# Shaping a minibinder for a RelE/ParE family toxin

A tryptophan lies on a helix of the target, with a methionine beside it and charged side chains nearby. Our subject is a 72-residue minibinder that faces this site on a *Sphingomonas* protein of the type II toxin-antitoxin RelE/ParE family.

Target sequence, possibly a single domain: MKIVWTPVAEVDRDRIWMFLAEQSVVGADKVEARLHQRLESLRGVPRQGRPIAEGRRELSIPDIQLRVIYRIAPEENAVRILRLWSTRQNREGP

Starting binder: MSDEERFRELMAQFGRVLRRAREEGFTASDPYFQKAMRRFRRIARKLFGDTPELLREFLEALDRVEEEFRRR

Predicted starting complex, target first:
């Protein structure tokens, strides 16, 4: 399956990156690399995130303090990334 | 929060990100700088989509900062 980012999720990613980069640019890039690695695992095991409302799933990535909200779209052969949420308080929430 | 306050806050945040990058040894030739510029423009379009004059002013300010950063 391929990974497809929605426009909203891309903005979530940008805002999280900006917040982290204020602290450490190197650290922000490491977080993003780790996120990418975890999303690659969804391509092979798309059901690993726990089910939540409205047919969505949540992948928790505690070592970088992020949660990924996604949906499996079999008709597109894709995992669609719907939201990215920081558990470091509410700075990245919609 | 008013659009003018959002403008000032986003510009200040951009300045802090670029200052941090320079402190960590990044230059304008690094892919990091283009990533930062792309991301700030994307957020500006979301925040100021209904305020075309502020969006234009923000994007022009980003262009000026990008030019100055490249000279370093």

Nothing here is measured; every structure and binding effect is a computational prediction. Each design mutates the current lead, initially the starting binder, and is compared with it.

## 1. Arg39→Tyr

Problem: Is predicted binding worse or better with Arg39→Tyr?

Solution: Neither, so the lead stands. Arg39, on the binder's second helix, touches target Trp17 and forms salt bridges with Asp14 and Glu32, but lies near the like-charged Arg13. Tyrosine gives up the bridges and the repulsion, hydrogen-bonds to Glu32 and reaches Met18. These changes may roughly cancel.

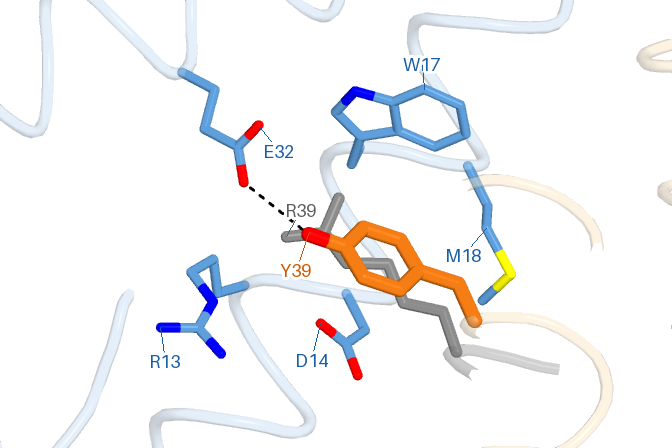
Arg39→Tyr, with the old side chain gray, the new one orange, and target Arg13, Asp14, Trp17, Met18 and Glu32 blue. In every panel, a dashed line is a polar contact in that particular model; the text goes by what most predictions agree on, which may be fewer bonds.

## 2. Arg16→Glu

Problem: Will Arg16→Glu let the binder engage the target more strongly?

Solution: No, less strongly, by prediction. Arg16, on the binder's first helix, forms a salt bridge with target Glu22. The variant cannot be placed reliably, plausibly because attraction becomes repulsion between two acids. We keep arginine.

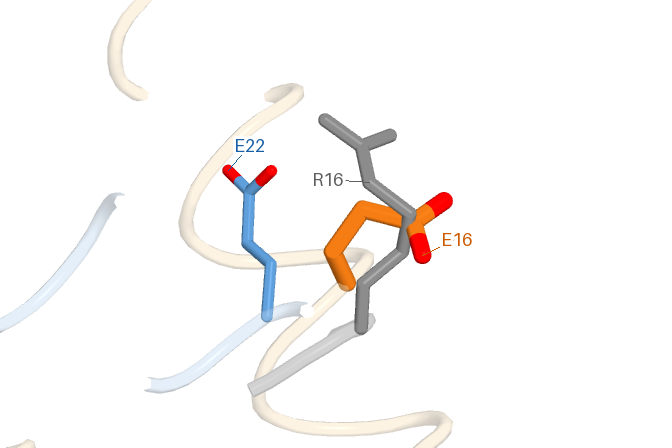
Arg16→Glu beside target Glu22.

## 3. Phe26→Val and Ala61→Val

Problem: What is the predicted effect of Phe26→Val with Ala61→Val on binding?

Solution: Strongly positive, and this design becomes the current lead. In the binder's loop, Phe26 rests against target Val25 and Val26, whereas valine only grazes the latter. Position 61, on the third helix, makes no lasting target contact either way.

Elsewhere, binder Phe40 gains target Trp17, binder Tyr32 reaches target Val26, and binder Lys46 pairs with target Asp14, though hydrogen bonds to target Glu22 disappear. A smaller loop residue may let the helices settle better, but neither mutation is tested alone.

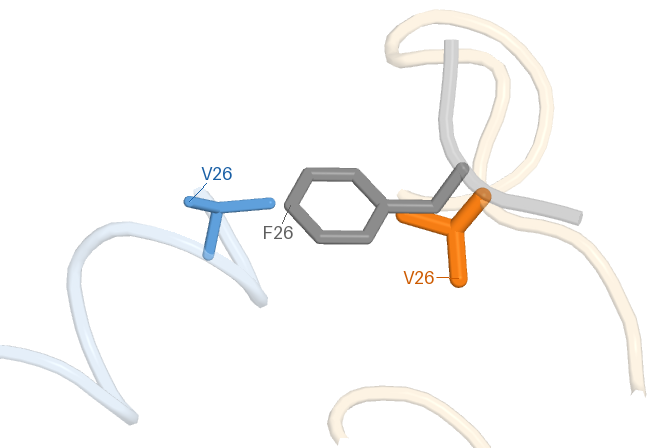
Phe26→Val beside target Val26.

## 4. Val17→Phe and Ala36→Ile

Problem: Is Val17→Phe with Ala36→Ile a neutral change for predicted binding?

Solution: No, it is very detrimental, and we discard it. Phenylalanine keeps the first-helix valine's contacts with target Ala21 and Glu22 and adds Met18. On the second helix, isoleucine touches target Trp17, as alanine does. However, the binder shifts, and its Arg20 loses target Gln23. The combined bulk may be too much.

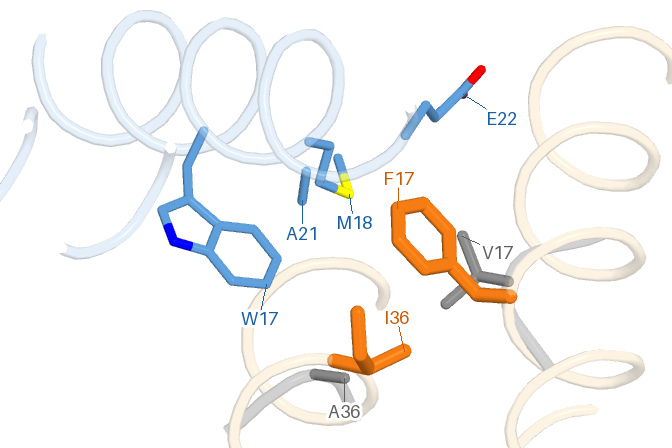
Val17→Phe and Ala36→Ile with target Trp17, Met18, Ala21 and Glu22.

## 5. Arg39→Tyr and Ile43→Asn

Problem: Do Arg39→Tyr and Ile43→Asn make modelled binding worse or better?

Solution: Much worse, with no dependable placement, so the lead stands. Besides removing the arginine's salt bridges, this design puts a polar amide where second-helix Ile43 lies against target Asp14 and Met18. Tyrosine alone is neutral in design 1, which casts suspicion on asparagine, although the lead has since changed.

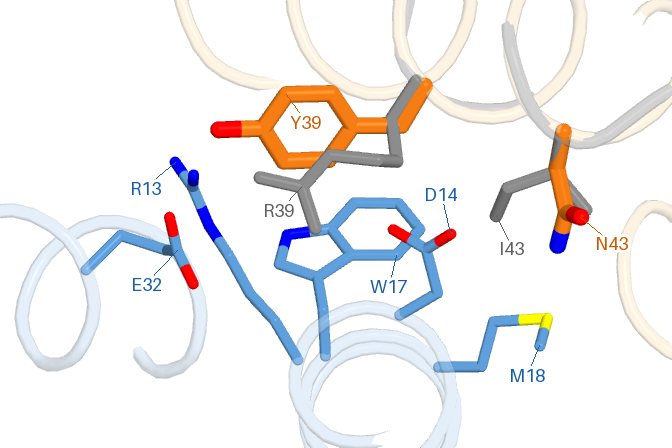
Arg39→Tyr and Ile43→Asn with target Arg13, Asp14, Trp17, Met18 and Glu32.

## 6. Glu24→Phe and Phe40→Met

Problem: Will Glu24→Phe with Phe40→Met strengthen the binder's hold?

Solution: No, the predicted hold is far weaker, and both are dropped. Binder Glu24, on the first helix, hydrogen-bonds to target Ser24 and the backbone of Val25, which a phenylalanine side chain cannot do. Binder Phe40, on the second, covers target Trp17 and Met18. Either loss could explain why no clear binding position emerges.

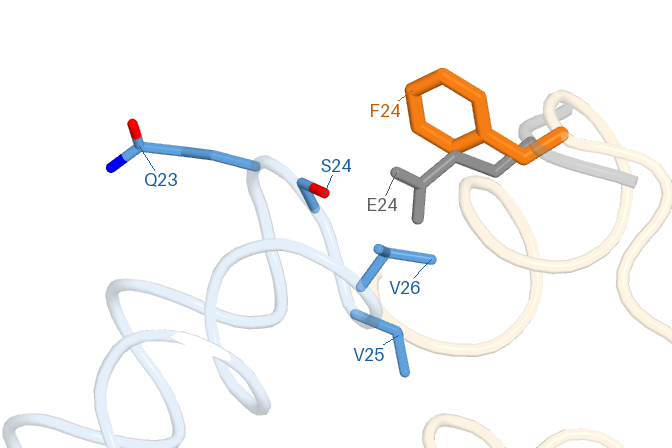
Glu24→Phe with target Gln23, Ser24, Val25 and Val26.

## 7. Glu24→Lys

Problem: What is the computed effect of Glu24→Lys on binding?

Solution: Negative, and heavily so; glutamate stays. Its carboxylate can accept hydrogen bonds from target Ser24 and the neighbouring backbone, whereas lysine's charged tip only donates them. The variant's placement is uncertain, but a need for an acceptor would fit both this result and design 6.

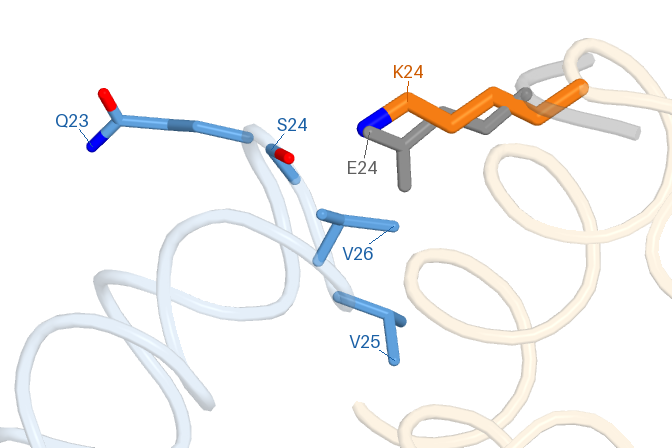
Glu24→Lys with target Gln23, Ser24, Val25 and Val26.

## 8. Arg16→Lys and Arg20→Tyr

Problem: Are Arg16→Lys and Arg20→Tyr together neutral for binding?

Solution: No, they are predicted to be very harmful, and we keep neither. Binder Arg20, on the first helix, lies along target Glu22 and Gln23 and hydrogen-bonds to the latter's backbone. Tyrosine is more rigid, while lysine at 16 keeps the charge facing Glu22 with less reach. Lacking a trustworthy complex, we cannot apportion the blame.

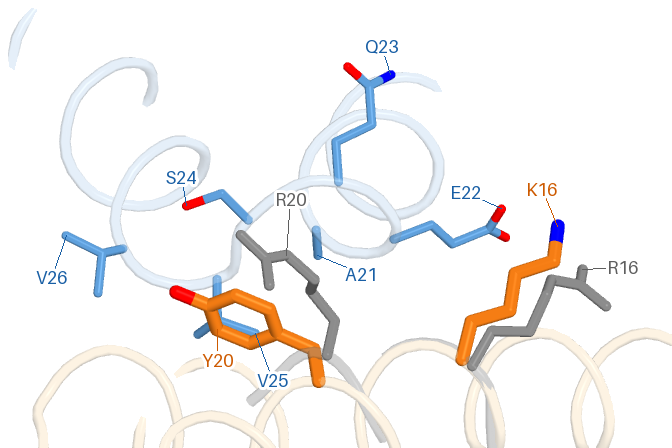
Arg16→Lys and Arg20→Tyr with the target stretch from Ala21 to Val26.

## 9. Gln13→Met and Arg20→Leu

Problem: Is binding expected to be worse or better with Gln13→Met and Arg20→Leu?

Solution: Far worse, so the lead is unchanged. Binder Gln13, on the first helix, touches target Met18, seemingly a reasonable partner for another methionine. Leucine gives up the arginine's backbone hydrogen bond. The variant finds no convincing position, and the old contacts do not tell us which mutation is responsible.

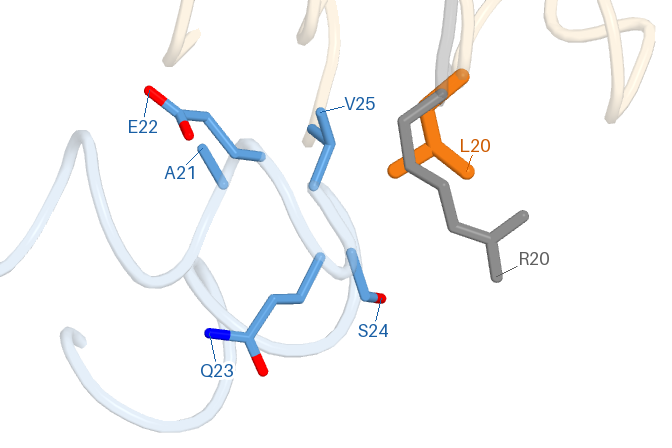
Arg20→Leu with the target stretch from Ala21 to Val25.

## 10. Arg20→Val

Problem: Will Arg20→Val alone let the binder engage more strongly?

Solution: No, about as strongly in the model, and arginine stays. Valine loses the hydrogen bond to target Gln23 but touches Glu22 and Ser24. Binder Gln13 regains a hydrogen bond to target Glu22, while binder Lys46 loses its bridge to Asp14. The arginine thus appears dispensable, and its absence alone is unlikely to explain designs 8 and 9.

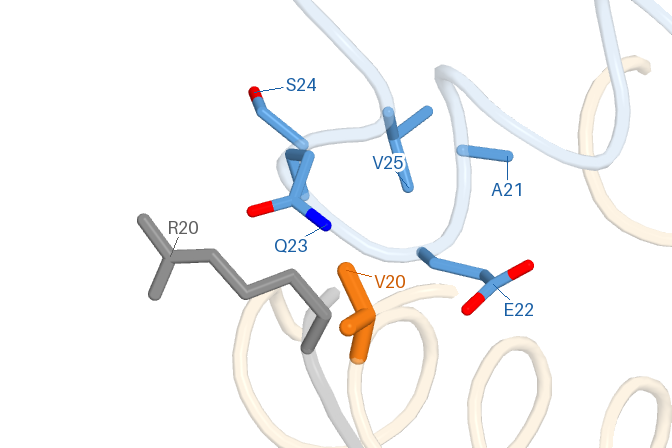
Arg20→Val with the target stretch from Ala21 to Val25.

## 11. Ala21→Arg and Arg39→Trp

Problem: What effect on binding do we predict for Ala21→Arg with Arg39→Trp?

Solution: A sharply negative one, and we discard the pair. Binder Ala21, on the first helix, just brushes target Val25, a poor partner for a long, charged side chain. Tryptophan at 39 adds bulk and forfeits the bridges to target Asp14 and Glu32. Crowding at either position is possible, but the placement is too doubtful to confirm it.

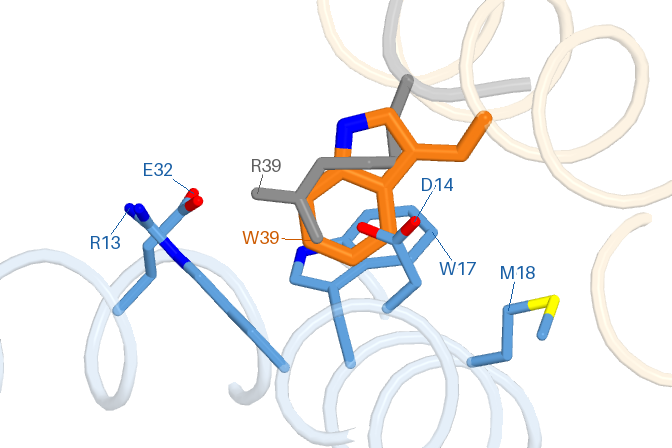
Arg39→Trp with target Arg13, Asp14, Trp17, Met18 and Glu32.

## 12. Gln13→Tyr

Problem: Is Gln13→Tyr neutral as far as modelled binding goes?

Solution: No, it is detrimental, so glutamine stays. Tyrosine keeps the contact with target Met18 and adds Glu22, but binder Arg16 no longer lies snugly against that glutamate. The ring may intrude on a useful pairing; an extra contact need not be a gain.

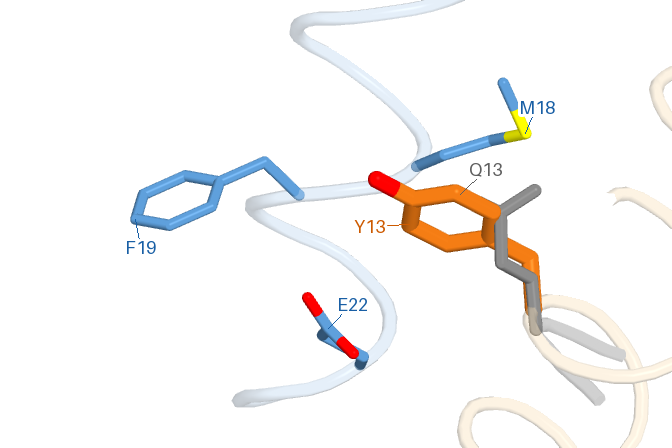
Gln13→Tyr with target Met18, Phe19 and Glu22.

## 13. Ala36→Val

Problem: Does Ala36→Val leave predicted binding worse or better?

Solution: Better, and this becomes the current lead. Alanine touches only target Trp17, while valine also reaches Val25, probably filling a small hydrophobic gap. Binder Glu24 adds a hydrogen bond to the backbone of target Val26, and binder Lys35 settles against target Asp29.

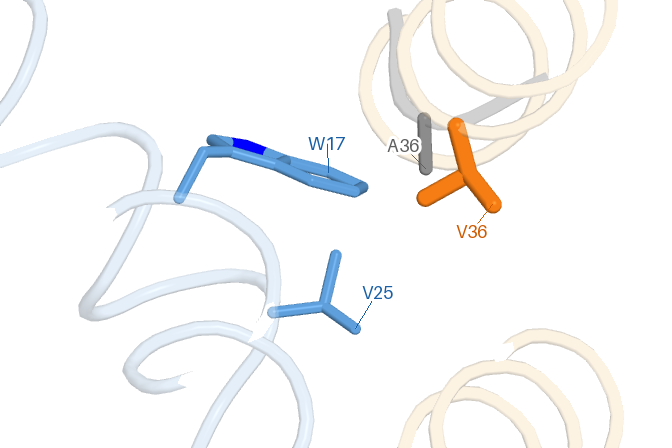
Ala36→Val with target Trp17 and Val25.

## 14. Val17→Ala and Val36→Leu

Problem: Will Val17→Ala with Val36→Leu tighten the binder's grip?

Solution: No, the computed grip is much weaker, and both valines stay. Alanine offers less surface to target Ala21 and Glu22, while leucine may overfill the space by target Trp17 and Val25. No reliable complex results. As in design 4, both positions change together, so their effects remain entangled.

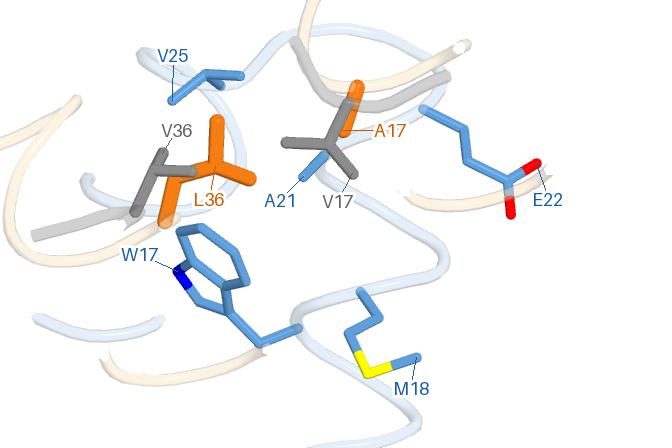
Val17→Ala and Val36→Leu with target Trp17, Met18, Ala21, Glu22 and Val25.

## 15. Val17→Glu and Arg39→Ile

Problem: What is the expected effect of Val17→Glu with Arg39→Ile on binding?

Solution: Strongly negative, with no credible placement, so the lead stands. Glutamate brings a negative charge toward target Glu22, and isoleucine offers target Asp14 and Glu32 neither salt bridges nor tyrosine's hydrogen bonding. Both could matter.

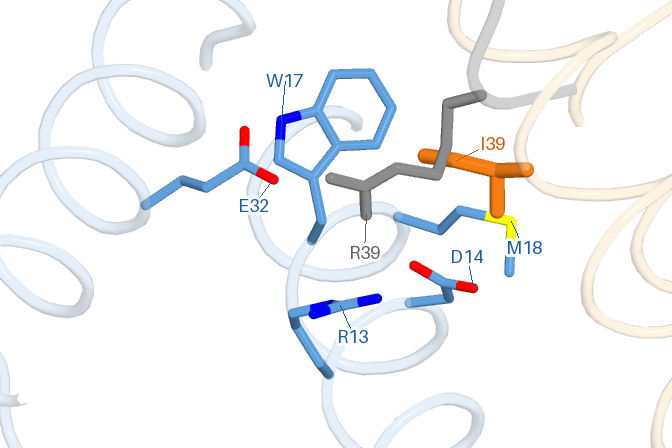
Arg39→Ile with target Arg13, Asp14, Trp17, Met18 and Glu32.

## 16. Tyr32→Leu and Arg45→Glu

Problem: Is Tyr32→Leu with Arg45→Glu a neutral change for binding?

Solution: No, it is predicted to be beneficial, and both carry forward. On the second helix, leucine keeps the tyrosine's contacts with target Val26 and Asp29 and adds Val25, which binder Val36 now leaves. Binder Arg20 also reaches target Ser24 and Val25. Leucine plausibly suits the paired valines. Position 45, on the same helix, has no persistent target contact, but its charge reversal may still contribute.

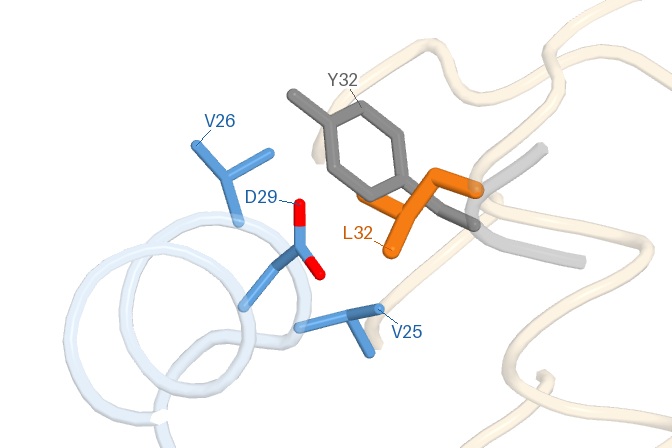
Tyr32→Leu with target Val25, Val26 and Asp29.

## What the target wants

Design 16 is the best overall, combining Phe26→Val, Ala61→Val, Ala36→Val, Tyr32→Leu and Arg45→Glu. Its interface is confidently modelled, and its predicted binding is far better than at the start.

Final binder: MSDEERFRELMAQFGRVLRRAREEGVTASDPLFQKVMRRFRRIAEKLFGDTPELLREFLEVLDRVEEEFRRR

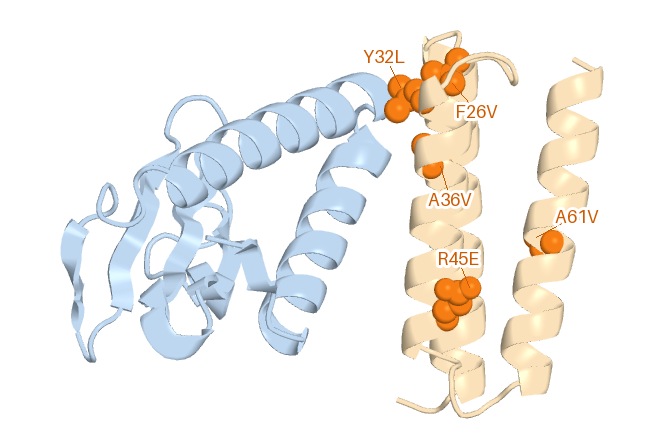
The final complex, with the target pale blue, the binder pale orange and the mutated side chains as orange spheres.

The predictions favor a closely fitted hydrophobic centre. Binder Val36 and Phe40 cover target Trp17, with Phe40 also on Met18; binder Val17 meets target Ala21; and binder Leu32 lies against target Val25 and Val26. The lead also has a small residue at loop position 26, though its benefit is not isolated.

Around that centre, they favor matched polar groups. Binder Glu24 accepts hydrogen bonds from target Ser24 and the adjoining backbone. Positive side chains meet the target's acids: binder Arg16 with Glu22, Lys35 with Asp29, Arg39 with Asp14 and Glu32, and Lys46 with Glu10 and Asp14. There is some latitude, since tyrosine at 39 and valine at 20 are each neutral where tried alone.

The predictions argue against an acid at binder position 16, lysine at 24 and tyrosine at 13. More tentatively, since the evidence comes from paired mutations, they discourage replacing Val17, going beyond valine's size at 36, or making Ile43 polar.